User: The target is a bacterial ArsC family reductase.

Target sequence: MAITLYGIKNCDTIKKARKWLDEAGIDYRFHDHRADGLNPDDLDSWLAKLGWEALLNSRGTTFRALPDEAKQGLDTAKARALLLENPAMIKRPLLDRDGELTLGFKADHYQSLFSR

Starting nanobody, numbered sequentially along the chain: QVQLVETGGGLVQPGGSLRLSCTASGFTIFDSEMNWVRQAPGKGLEWLSGIESGGSSTYYADSVKGRFTISRDNAKNTLYLQMNSLQPDDTAVYFCAKDPDDFDDGDDGFDFSIWGQGTQVTVSS

All structures and binding outcomes here come from computation rather than experiment.

What happens with histidine in place of the binder's Asp31 and serine in place of its Tyr59?

Reply: Predicted affinity is far lower, with no reliable pose. In CDR1, Asp31 forms a salt bridge with target Lys15 and a backbone hydrogen bond with Asp12, while Tyr59 in CDR2 rests against target Thr61, Thr62 and Ala65. Losing either the charge or the aromatic surface could be responsible.

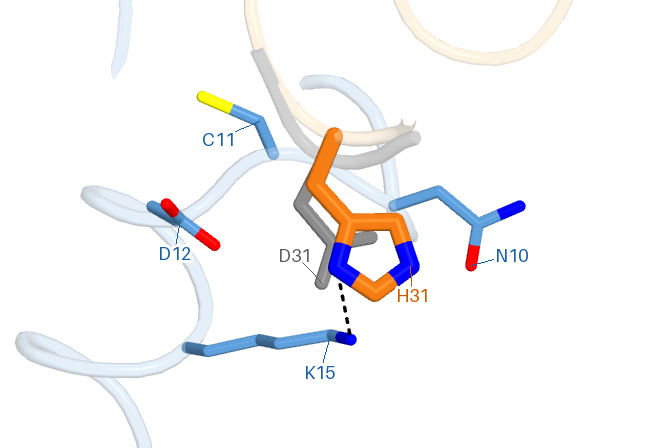
Histidine (new side chain, orange) in place of Asp31 (old, gray), with target Asn10, Cys11, Asp12 and Lys15 in blue. Each close-up shows one of several predicted models, with close polar atoms joined by dashes; the discussion ignores those that don't recur across predictions.

User: What about tryptophan in place of Asp107 in CDR3?

Reply: This candidate ranks lower. Asp107 only grazes target Arg59, and the variant cannot be placed with confidence, so the contacts leave the drop unexplained.

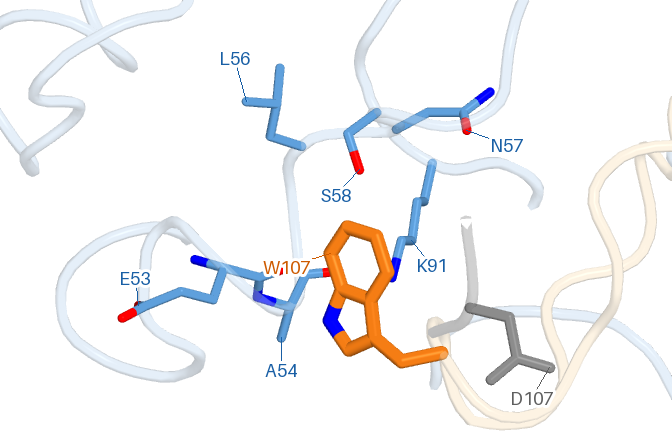
Tryptophan in place of Asp107, overlaid on the earlier pose, with target residues including Leu56, Asn57 and Lys91.

User: And serine in place of Asn35 in CDR1, with valine in place of Phe103 in CDR3?

Reply: Predicted affinity is about the same. Serine loses Asn35's hydrogen bonds to target Thr61 and Arg64. Valine still packs against target Lys91 but trades Asn57 and Arg92 for Leu103. New bonds from binder Asp101 to target Thr13 and Arg92 may offset the losses. The starting design remains the reference.

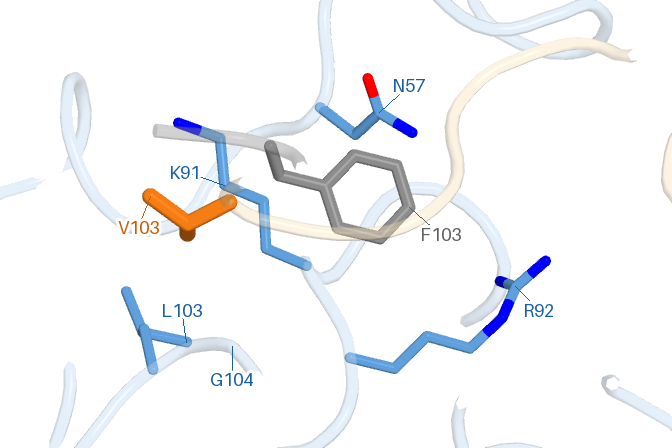
Valine in place of Phe103, with target Asn57, Lys91, Arg92, Leu103 and Gly104.

User: How does serine in place of Gly55 in CDR2 fare?

Reply: It ranks higher and becomes the reference. The contacts do not show why: both residues merely brush target Arg34, and elsewhere binder Asp101 loses target Lys16 while binder Phe103 loses target Arg92. Serine, being less flexible than glycine, might steady the loop.

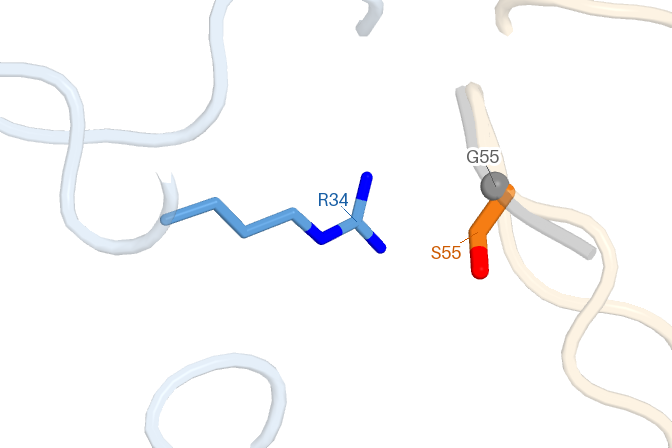
Serine in place of Gly55, with target Arg34.

User: What about proline in place of Ser53 in CDR2, with aspartate in place of Ser113 in CDR3?

Reply: Predicted affinity is lower. Proline keeps the backbone hydrogen bond to target Arg34 but loses serine's bonds to Asn10 and Arg92, as might be expected without a hydroxyl. Binder Asp99 also loses its bond to target Thr61's backbone. Position 113 makes no lasting contact either way, so proline is the likelier cause, though it is not isolated.

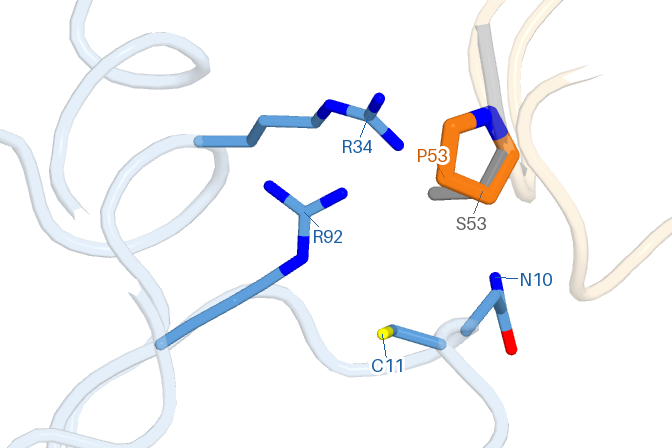
Proline in place of Ser53, with target Asn10, Cys11, Arg34 and Arg92.

User: Suppose the binder has leucine in place of Gly54 and tyrosine in place of Phe103?

Reply: That candidate ranks far lower and has no dependable pose. In the reference, Gly54 in CDR2 lightly touches target Asn10 and Arg34, while Phe103 lies against target Lys91. Both substitutions add bulk, and either might crowd the interface.

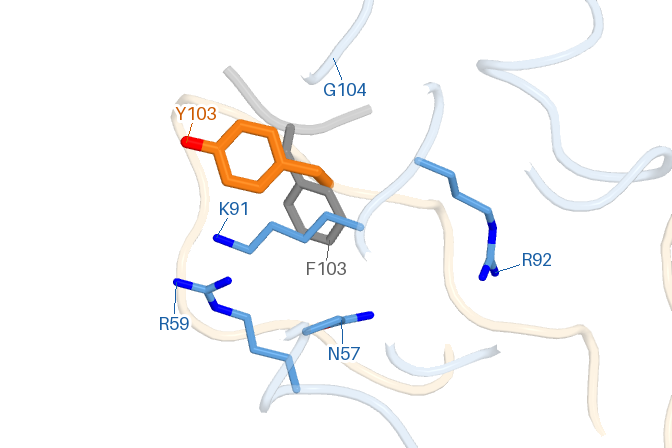
Tyrosine in place of Phe103, with target Asn57, Arg59, Lys91, Arg92 and Gly104.

User: And tyrosine in place of Ile51 with methionine in place of Glu52, both in CDR2?

Reply: Predicted affinity is far lower, and the placement is uncertain. Glu52 forms a salt bridge with target Arg34 and a hydrogen bond with Thr62, roles that nonpolar methionine is ill suited to fill. Ile51 hardly reaches target Thr61, but a larger ring there could disturb the loop, so the blame cannot be assigned.

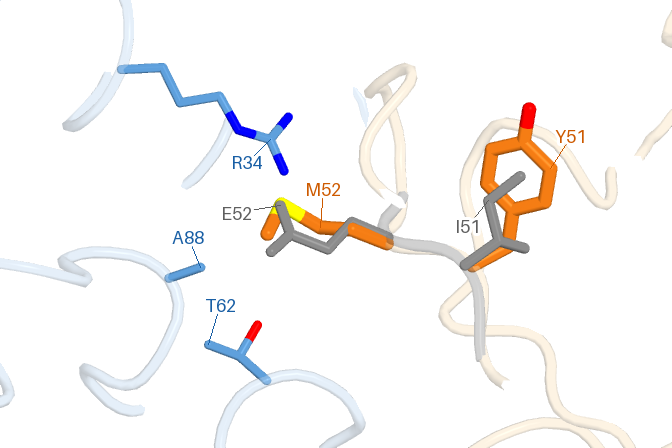
Methionine in place of Glu52 and tyrosine in place of Ile51, with target Arg34, Thr62 and Ala88.

User: What comes of aspartate in place of Phe30 in CDR1 and valine in place of Asp108 in CDR3?

Reply: The ranking is essentially unchanged, so neither is kept. Phe30's packing against target Asn10 dwindles to a light touch, while valine just reaches target Arg59 from a previously unengaged position. This suggests that the ring at position 30 is not essential.

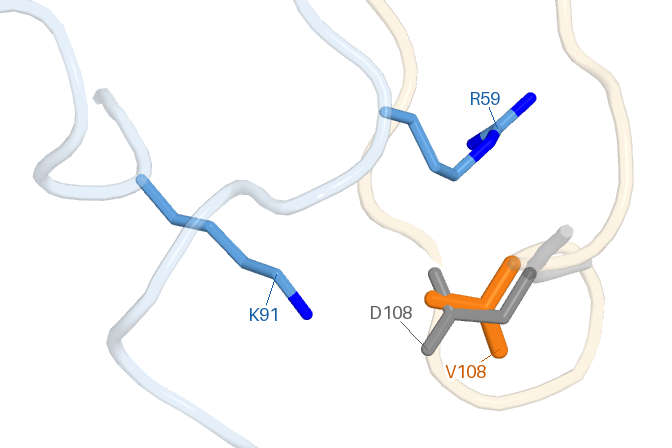
Valine in place of Asp108, with target Arg59 and Lys91.

User: How about aspartate in place of Glu33 in CDR1?

Reply: It ranks about level with the reference, which stays. The shorter acid gives up the salt bridge to target Arg92, only skimming that residue and Thr61. The bridge apparently contributes little here.

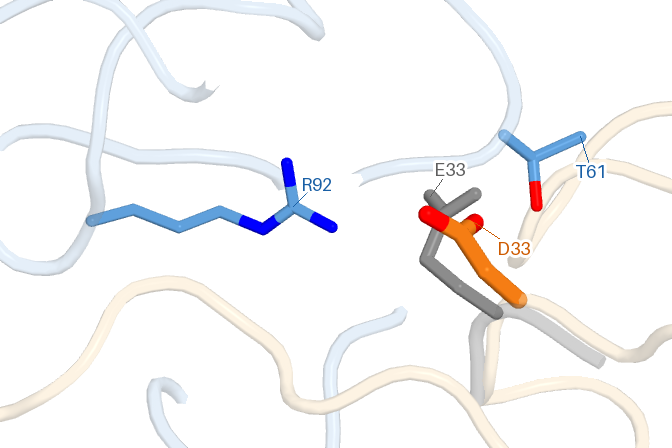
Aspartate in place of Glu33, with target Thr61 and Arg92.

User: And methionine in place of the binder's Asp108?

Reply: Predicted affinity holds roughly steady, and the reference stands. Methionine grazes target Ser58, where aspartate has no stable partner. Binder Phe110 gains packing against target Arg64, and binder Asp111 a salt bridge with target Arg59, without evident benefit.

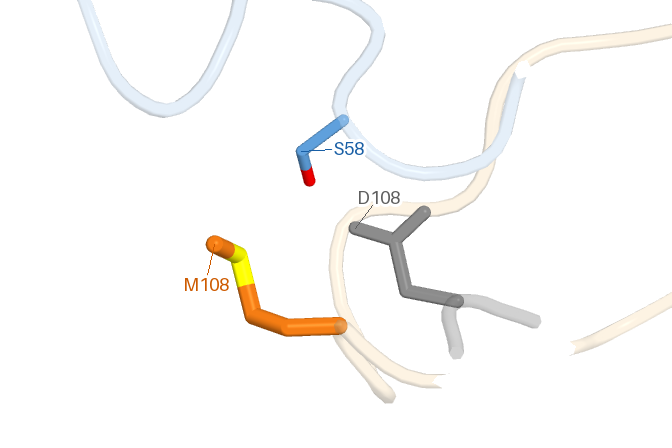
Methionine in place of Asp108, with the earlier binder overlaid on the new pose beside target Ser58.

User: What does histidine in place of the binder's Asp31 do alone?

Reply: It ranks far lower, with no trustworthy pose. This substitution is therefore damaging even with binder Tyr59 intact. Aspartate nestles against target Asn10, Cys11 and Asp12 while pairing with Lys15, and a larger, mostly neutral ring probably matches neither the space nor the charge.

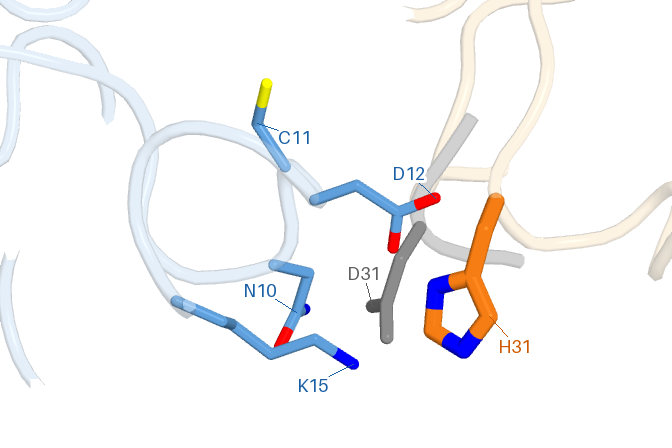
Histidine in place of Asp31, with target Asn10, Cys11, Asp12 and Lys15.

User: What about the binder with aspartate in place of Glu33 and proline in place of Asp102?

Reply: Predicted affinity is far higher, making this candidate the reference. In CDR3, Asp102 only brushes target Thr13, whereas proline settles against target Asn57 and Lys91 and hydrogen bonds through its backbone to Arg59. That arginine also gains a bond to binder Asp101's backbone and a salt bridge with binder Asp111. Binder Lys98 now pairs with target Asp12, and binder Asp33 keeps the bridge to target Arg92.

Since aspartate at 33 is neutral alone, proline probably drives the gain, perhaps by holding CDR3 in a shape that fits the target loop, although the two substitutions may cooperate.

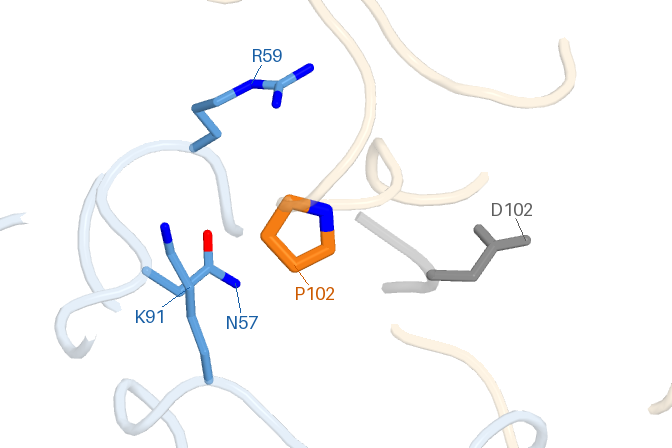
Proline in place of Asp102, with the earlier binder overlaid on the new pose beside target Asn57, Arg59 and Lys91.

User: And glutamate in place of both Asp101 and Gly106 in CDR3?

Reply: The pair ranks far lower. Position 101 swaps its backbone bond to target Arg59 for a hydrogen bond to Thr13, and position 106 loses its faint contact with Arg59. Binder Lys98 also parts from target Asp12, and binder Pro102 from target Asn57. Either substitution could be pulling the loop out of shape.

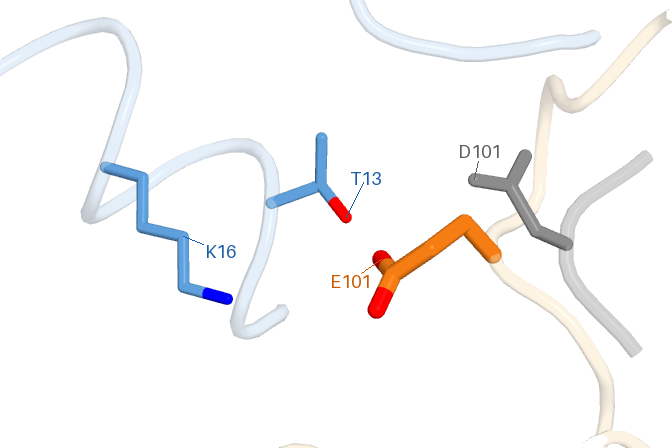
Glutamate in place of Asp101, with target Thr13 and Lys16.

User: How does proline in place of Asp105 in CDR3 compare?

Reply: There is little change in predicted affinity, and it is not carried forward. Both residues make only glancing contact with target Arg59, so this position seems to need neither the charge nor added rigidity.

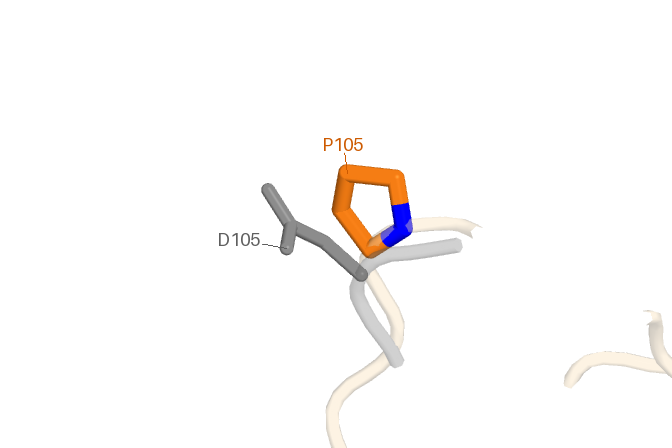
Proline in place of Asp105, with no target residue near enough to draw.

User: What happens with histidine in place of Gly54 in CDR2?

Reply: The candidate ranks far lower. Histidine packs against target Asn10 and hydrogen bonds to its backbone, where glycine scarcely touches, but binder Phe30 and Ser53 lose their own contacts with Asn10. The ring may displace its neighbours or strain a turn suited to glycine, which would also fit the earlier candidate with leucine here.

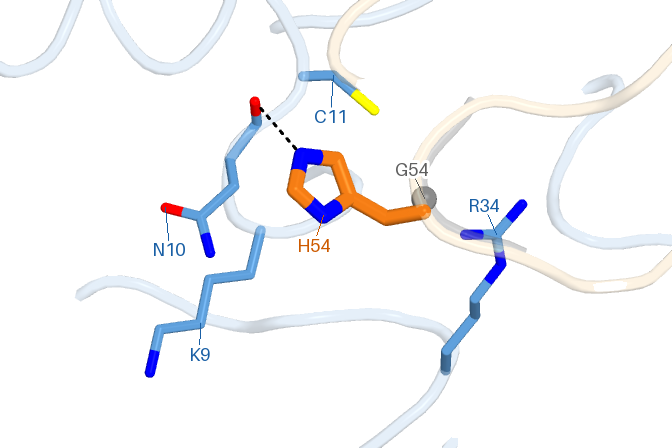
Histidine in place of Gly54, with target Lys9, Asn10, Cys11 and Arg34.

User: Which design is best overall?

Reply: The one with aspartate in place of Glu33, serine in place of Gly55 and proline in place of Asp102. It ranks far higher than the start, and its interface is predicted with confidence.

Its sequence: QVQLVETGGGLVQPGGSLRLSCTASGFTIFDSDMNWVRQAPGKGLEWLSGIESGSSSTYYADSVKGRFTISRDNAKNTLYLQMNSLQPDDTAVYFCAKDPDPFDDGDDGFDFSIWGQGTQVTVSS

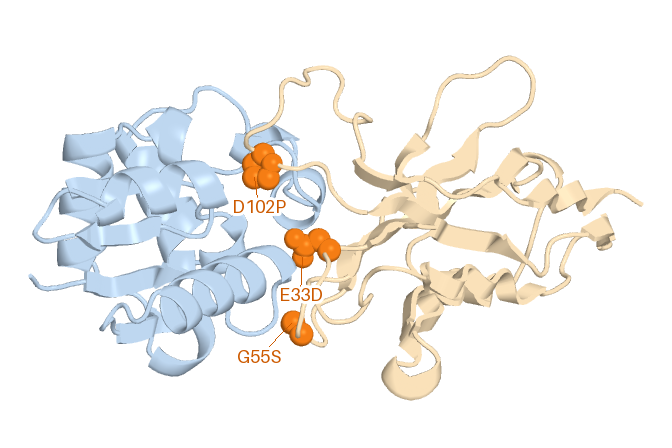
The final complex, with the target pale blue, the binder pale orange and the substituted side chains as orange spheres.

User: What does this target want from a binder?

Reply: The predictions favor acids facing its basic residues: binder Asp31, Asp33, Glu52, Asp99 and Asp111 pair with target Lys15, Arg92, Arg34, Arg64 and Arg59, respectively, with the clearest evidence for Asp31. Binder Lys98 supplies the opposite charge for target Asp12, and the binder's aromatic Trp47, Tyr59 and Phe112 cover the target helix from Thr61 to Ala65.

They also favor small CDR2 residues, Ser53, Gly54 and Ser55, near target Asn10 and Arg34, and proline at binder position 102, with the surrounding backbone bonding to target Arg59. They disfavor histidine at binder position 31, bulk at 54 and tryptophan at 107. Paired substitutions suggest caution about removing the polar groups at 52 and 53 or enlarging 101 and 106, while 105 and 108 appear tolerant.